An arginine on a helix of a bacterial RelE/ParE family toxin, from a type II toxin-antitoxin system, offered a nanobody both a positive charge and a long aliphatic stem to lie against. Every structure and binding effect described here was computed, not measured.

Target toxin: MKFGKSDAKRGWDELCRTATANARRAFEVLRAQPCPFPETTRQHRLKGSLRSTTFDGQSYPLWQYEVTSGGRIWYCVDEAKRIVWLLHAGPKHPKATE

Starting nanobody: QVQLVESGGGLVRPGGSLRLSCAASGSISSMDVVGWYRQAPGKQRELVARIYSFIGTEYADSVKGRFTISRDNAKNAVYLQMNSLKPEDTAVYYCNAEKGWWEPKTYWGQGTQVTVSS

Predicted starting complex, target first:
Amino acid sequence: MKFGKSDAKRGWDELCRTATANARRAFEVLRAQPCPFPETTRQHRLKGSLRSTTFDGQSYPLWQYEVTSGGRIWYCVDEAKRIVWLLHAGPKHPKATE
Amino acid sequence: QVQLVESGGGLVRPGGSLRLSCAASGSISSMDVVGWYRQAPGKQRELVARIYSFIGTEYADSVKGRFTISRDNAKNAVYLQMNSLKPEDTAVYYCNAEKGWWEPKTYWGQGTQVTVSS
Repeated sequence: MKFGKSDAKRGWDELCRTATANARRAFEVLRAQPCPFPETTRQHRLKGSLRSTTFDGQSYPLWQYEVTSGGRIWYCVDEAKRIVWLLHAGPKHPKATE
Repeated sequence: QVQLVESGGGLVRPGGSLRLSCAASGSISSMDVVGWYRQAPGKQRELVARIYSFIGTEYADSVKGRFTISRDNAKNAVYLQMNSLKPEDTAVYYCNAEKGWWEPKTYWGQGTQVTVSS
């Protein structure tokens, strides 16, 4: 797991502090299966204008994992390099993406 | 490959202290999880403590406040400081490390005996 944005690292550290057990579960889930098939309500691709993201000059599918009822992480996956890039973490999604 | 070798086990009276060490043949700084487990005779192996990269530490409820896990990347070692030892802590203690994503690899030491008895 790597942080693609500085606010993602800050938000992840906050989730680790406030919801430690849920953050551990999220880490193990992403480490084992970051792109599950079938998708679940807790772990799925985002839709519409959020379906993909451009990161480091490449386009990736954008994924969400629900850490808590109010806390989410957004990530993309470089399957060739086996890297999960954390792009957002926090109690709710930024308003610009709603 | 990574090899893990535990040391520091032994016989101690109740209330005593021991420090377990785990030496790794490969870099422990590249491990996603490092930790200690224990197994008493006739029981299943149970978690004692783990250090998760990017998260923090986890302790079993039975050892909180008495045991402290630490990692020294420069010495390529993992430690377990065990204080206020009780007879219930008697077990073989195993060092554990996990590396990788998608198909994590798990490494175990051979174990070191800890016996807490009068």

Numbering ran sequentially along each chain, not by an antibody scheme. That arginine, Arg31, shared its helix with the target's Arg24, Phe27 and Glu28. Each candidate carried edits to the nanobody and was compared with the incumbent, the best design so far.

The first candidate combined Tyr52Phe in CDR2 with Trp101Tyr in CDR3. Tyr52 had rested on the target's Arg24, Phe27 and Glu28, and Trp101 on its Met1, Phe27, Leu30, Arg31 and Val84. Versus the incumbent, the pair was predicted to bind worse. No reliable pose emerged to explain why.

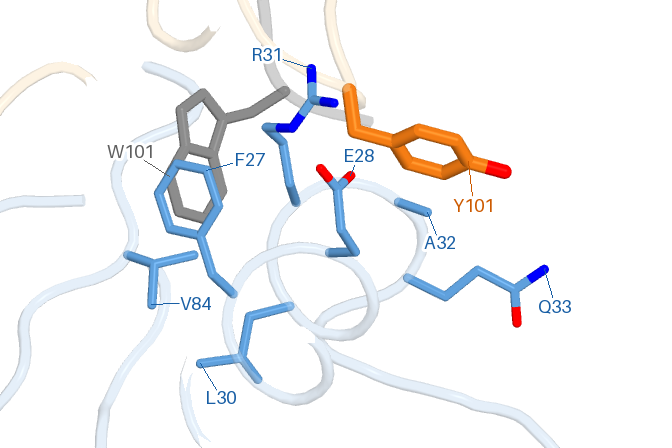
Trp101Tyr laid onto the earlier pose near Phe27, Leu30 and Arg31, with the old side chain gray, the new one orange and target residues blue. In every panel, a dashed line is a polar contact in that particular model; the discussion ignores those that don't recur across predictions.

Trp101Tyr was next paired with Glu58Asp, which shortened a CDR2 acid salt-bridged to the target's Arg24. Predicted affinity decreased. The binder could not be placed with confidence, and neither edit could be singled out.

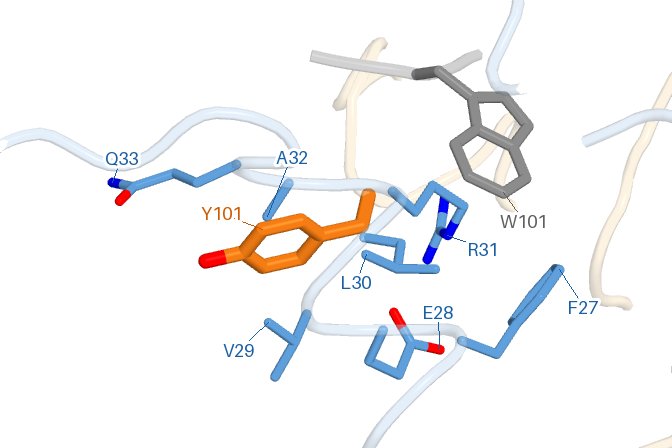
Trp101Tyr laid onto the earlier pose beside target Phe27, Leu30 and Arg31.

Asp32Ser and Glu103Gly removed two acids, one in CDR1 lying against target Arg31, the other in CDR3 grazing target Arg82. Contact with the target was expected to weaken greatly. The pose was uncertain, though shedding negative charge near arginines was a plausible cost.

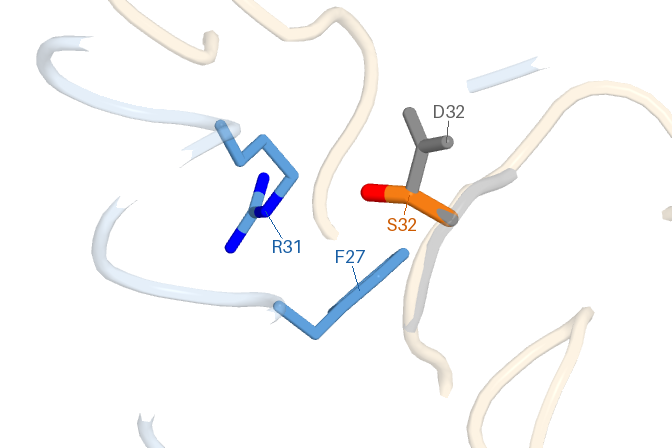
Asp32Ser laid onto the earlier pose near target Phe27 and Arg31.

Tyr52Thr took the ring away from the target helix, while Glu98Asp shortened a CDR3 acid that paired with target Arg31 and lay near the like-charged Glu28. The computed outcome was a loss. Without a dependable pose, insufficient reach was only a guess.

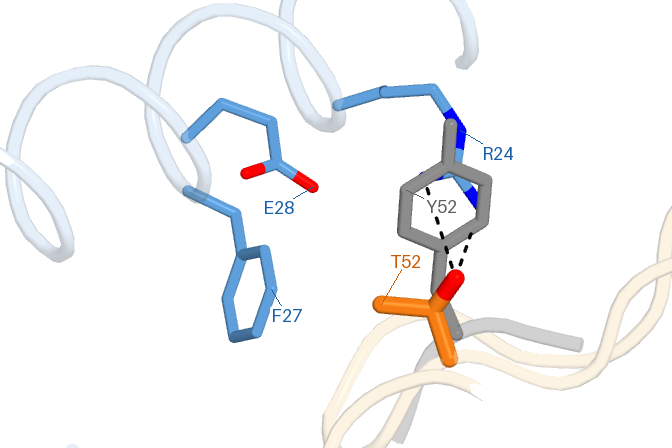
Tyr52Thr with target Arg24, Phe27 and Glu28.

Phe54Trp enlarged a CDR2 residue that touched the target's Met1 and Phe3 and hydrogen-bonded through its backbone to Trp12. With it came Gly100Arg, at a CDR3 residue whose backbone bonded to target Arg31. This candidate was predicted to bind far worse. Its placement was unresolved, but either added bulk could have crowded the interface.

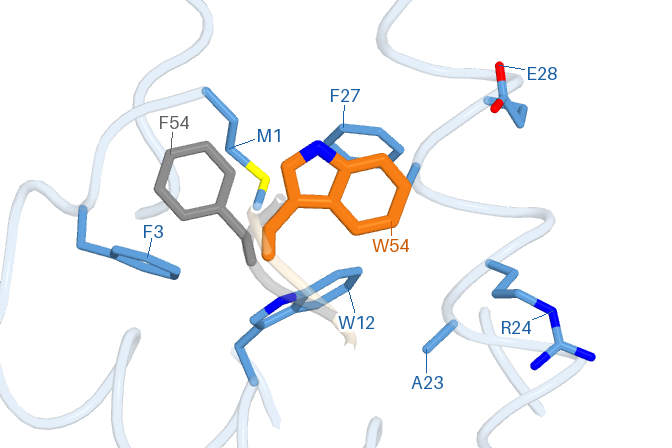
Phe54Trp laid onto the earlier pose among target Met1, Phe3, Trp12 and Phe27.

Glu58Gln neutralized the partner of target Arg24, and Gly100Asp put an acid where the backbone met Arg31. Modelled affinity fell sharply, with no trustworthy pose. Candidates with either charge at position 100 had now failed, suggesting a need for glycine's small size or flexibility, although neither edit came alone.

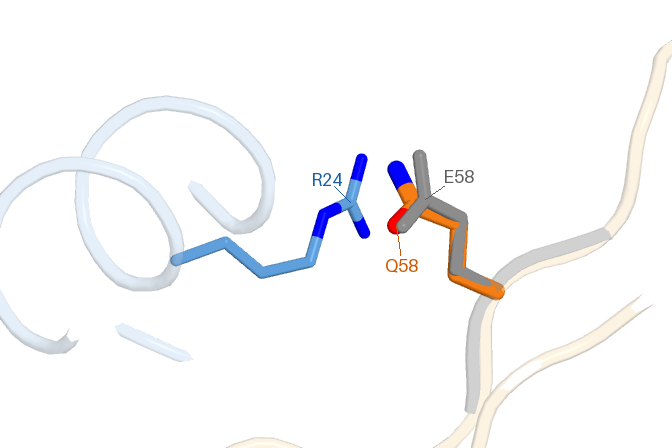
Glu58Gln laid onto the earlier pose beside target Arg24.

Asp32Glu, Phe54Val and Pro104Val arrived together. Asp32 and CDR3's Pro104 had flanked target Arg31, while Phe54 had covered Met1 and Phe3. Contact was expected to strengthen, and this candidate became the incumbent. Glu32 now reached target Phe27, as did Val54, which kept the contacts Phe54 had made. Val104 stayed on Arg31, and Tyr52 left Glu28. Fuller burial of Phe27 may have helped, but the credit was shared.

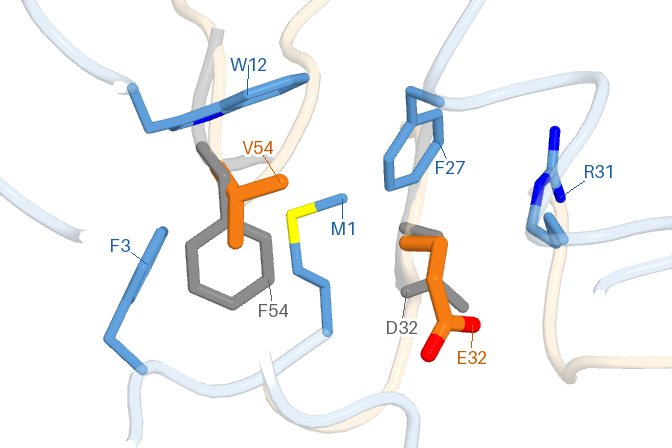
Phe54Val and Asp32Glu with target Met1, Phe3, Trp12, Phe27 and Arg31.

Val54Met, Glu58Asp and Trp101Tyr then altered the residue against target Met1, Phe3 and Phe27, the salt bridge to Arg24, and the large ring beside Leu30. The predicted outcome for engagement was a large loss. No credible pose was available to apportion it.

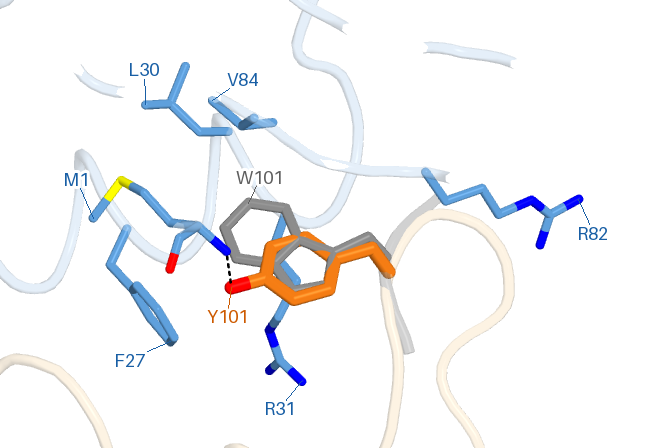
Trp101Tyr with target Met1, Phe27, Leu30, Arg31 and Val84.

Tyr52Phe and Trp101Tyr returned on the new incumbent, where Tyr52 touched target Arg24 and Phe27, and Trp101 still spanned Met1 to Val84. The pair was again predicted to bind worse. Phe52 preserved its contacts. Tyr101 hydrogen-bonded to the backbone of target Met1 but gave up Phe27 and Leu30, an exchange that perhaps did not pay in this background.

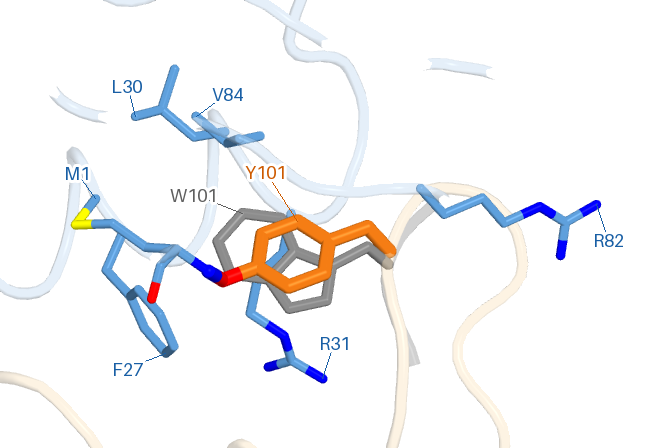
Trp101Tyr among target Met1, Phe27, Leu30 and Val84.

Another candidate joined Tyr52Phe, Val54Met and Trp101Tyr, all at residues touching target Phe27. Predicted affinity dropped far below the incumbent's, and the pose became indeterminate. Methionine, the only difference from the preceding candidate, appeared to deepen the loss in this setting.

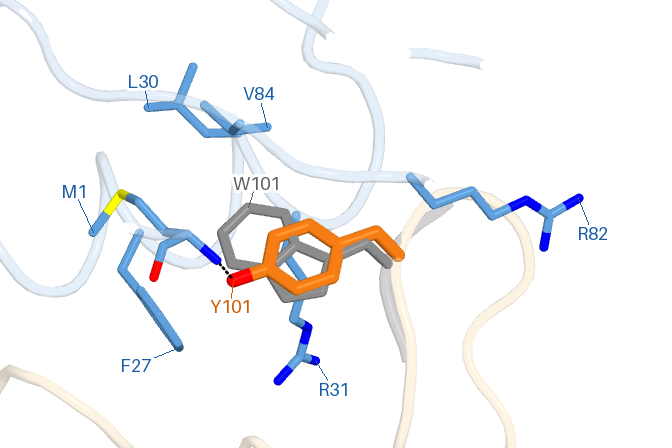
Trp101Tyr near target Phe27, Leu30 and Arg31.

Val54Met and Glu58Asp were then applied without a CDR3 edit, at the residues facing the target's N-terminus and Arg24. Contact was expected to weaken. Yet Met54 kept valine's partners, Asp58 kept the salt bridge, and Tyr52 regained target Glu28, so the contacts did not explain the result.

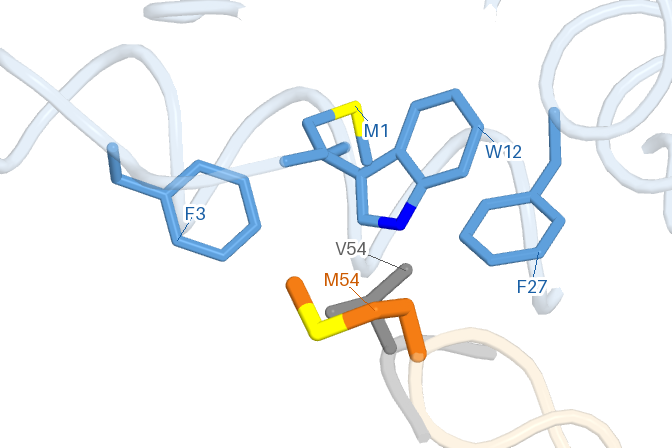
Val54Met with target Met1, Phe3, Trp12 and Phe27.

Glu32Asn and Glu58Ile replaced the acids lying on target Phe27 and Arg24, respectively. The computed outcome was a heavy loss. No firm pose was found, but isoleucine could not have formed the salt bridge, and asparagine lacked glutamate's length and charge.

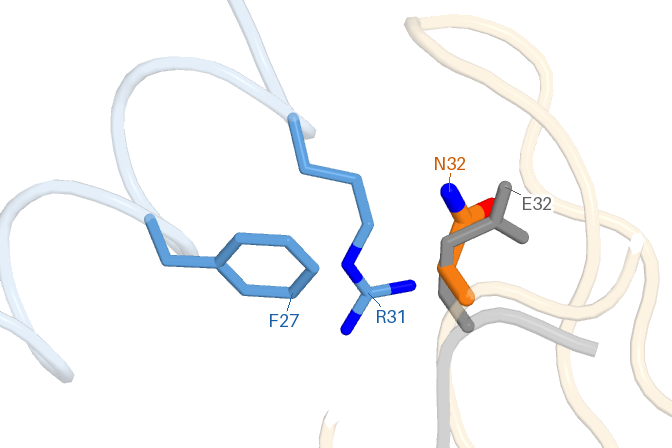
Glu32Asn beside target Phe27 and Arg31.

Tyr52Phe, at the ring on target Arg24 and Phe27, was combined with Glu103Pro, which removed the incumbent's salt bridge to target Arg82. The pair was predicted to bind better, and both edits were carried forward. Phe52 held the same contacts, and Pro103 made no lasting ones. Nearby, however, the binder's Trp102 gained packing and a hydrogen bond with target Glu79, and Gly100 recovered its backbone bond to Arg31. Proline restricts the backbone and may have settled CDR3 into a useful shape.

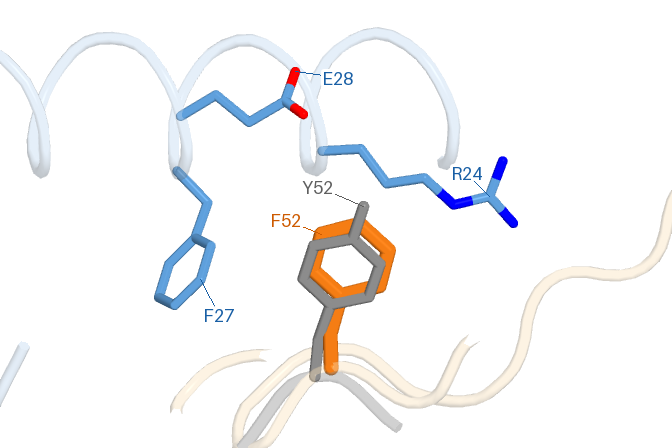
Tyr52Phe with target Arg24, Phe27 and Glu28.

Glu32Ser, Phe52Asp and Ser53Lys all bordered target Phe27. Glu32 had also touched Arg31, Phe52 had also touched Arg24, and Ser53 had made only glancing contact. Predicted affinity decreased steeply. Ser32 merely brushed Arg31, Asp52 lost Arg24, and Lys53 found no stable partner. The binder's Arg50 and Val54 gained packing on target Arg24 and Trp12, respectively, while Ile55 left Trp12. Small polar groups probably covered Phe27 poorly.

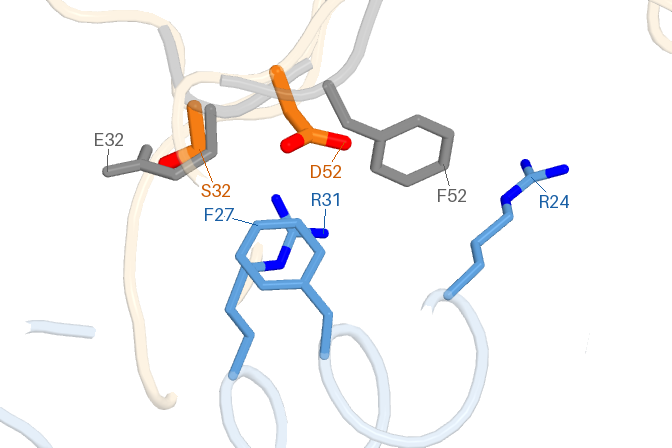
Phe52Asp and Glu32Ser with target Arg24, Phe27 and Arg31.

Glu32Asp and Val104Gly trimmed two side chains lying against target Arg31, the former also against Phe27. Contact was expected to weaken markedly. The pose was unreliable, but since the charge was preserved, lost packing or a looser CDR3 seemed likelier causes.

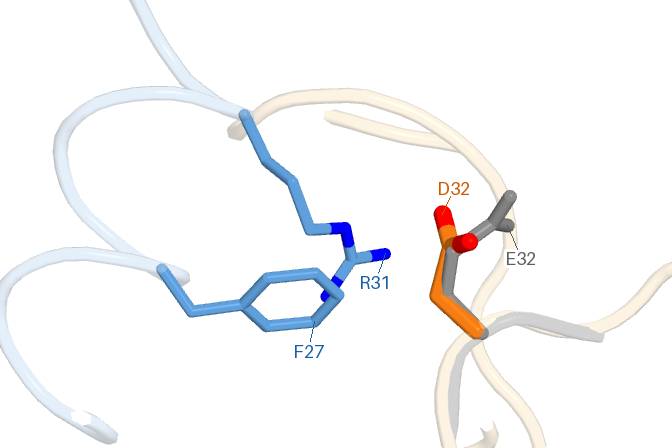
Glu32Asp laid onto the earlier pose near target Phe27 and Arg31.

Lys99Tyr and Val104Arg changed CDR3 residues that respectively skimmed and rested on target Arg31. The modelled outcome was a loss. Tyr99 still hardly touched it, and Val54 picked up target Phe3 and Trp12. Arg104 formed a salt bridge with target Glu28 but also lay against Arg31, where repulsion may have outweighed that gain.

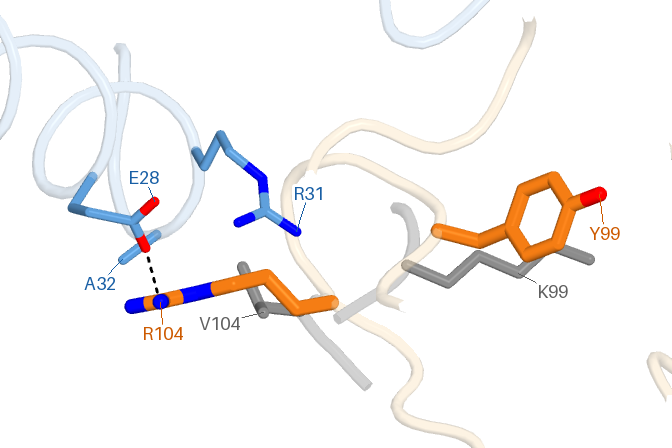
Val104Arg and Lys99Tyr with target Glu28, Arg31 and Ala32.

Val54Met and Trp101Tyr were then made together. In this incumbent Val54 touched target Phe27 and bonded to Trp12, while Trp101 retained its broad hydrophobic footprint. The candidate was predicted to bind better and became the incumbent. Met54 extended to target Met1 and Phe3. Tyr101 bonded to Met1's backbone and stayed on Met1 and Arg31, relinquishing Phe27, Leu30 and Val84, while Val104 added target Ala32. Only Pro103 distinguished this sequence from the Phe52, Met54 and Tyr101 candidate that had fared so poorly, suggesting that the pair depended on the shape of CDR3.

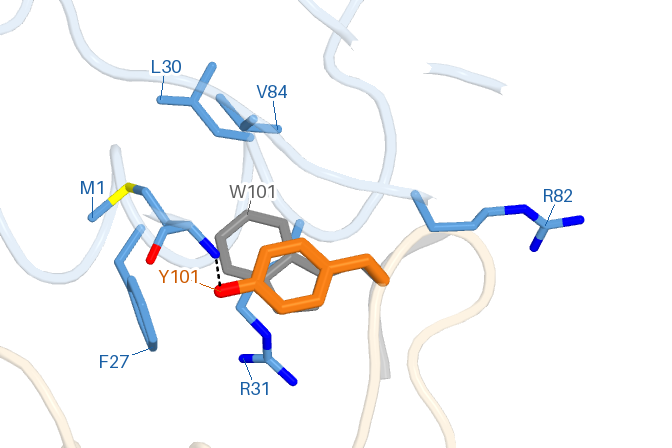
Trp101Tyr with target Met1, Phe27, Arg31 and Val84.

Phe52Gln and Ile55Ala reduced two hydrophobic CDR2 residues. Both had touched target Arg24 and Phe27, with Phe52 also reaching Glu28, and Ile55 reaching Trp12 and Cys16. Predicted affinity decreased. Only their contacts with Arg24 and Phe27 survived, and the lost packing probably outweighed any relief from Glu98 no longer lying near target Glu28.

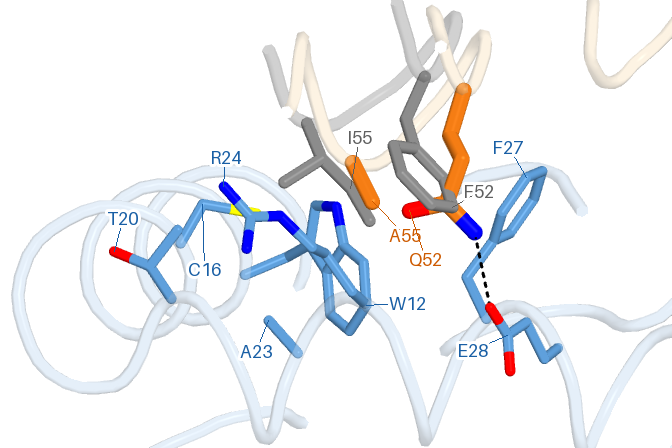
Ile55Ala and Phe52Gln with target Trp12, Cys16, Arg24, Phe27 and Glu28.

The best design overall therefore carried Asp32Glu, Tyr52Phe, Phe54Met, Trp101Tyr, Glu103Pro and Pro104Val. It was predicted to bind far better than the start, with moderate confidence in its interface.

Final nanobody: QVQLVESGGGLVRPGGSLRLSCAASGSISSMEVVGWYRQAPGKQRELVARIFSMIGTEYADSVKGRFTISRDNAKNAVYLQMNSLKPEDTAVYYCNAEKGYWPVKTYWGQGTQVTVSS

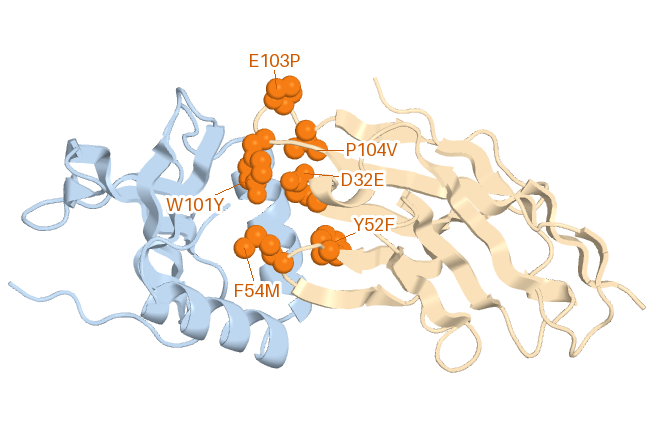
The final complex, with the target pale blue, the binder pale orange and side chains differing from the start as orange spheres.

The predictions favored hydrophobic cover over the target's Phe27 and its neighbors: an aromatic ring at binder position 52, isoleucine at 55 reaching Trp12 and Cys16, and methionine at 54 reaching Met1 and Phe3. They favored glutamates at 58 and 98 to pair with target Arg24 and Arg31, and another at 32, long enough to lie on Phe27 and Arg31. In CDR3, they favored glycine at 100 and valine at 104 against Arg31, with the never-edited Trp102 bonding to Arg31's backbone and lying across target Pro34, Val77, Glu79, Arg82 and Val84. Met54 and Tyr101 were favored only alongside Pro103, which itself made no steady contact.

The predictions discouraged shortening or neutralizing those glutamates, shrinking the side chains at 52 and 55, giving position 100 a charged side chain, and placing positive charge against Arg31. Because the edits came in groups, these preferences were firmer for combinations than for any single residue.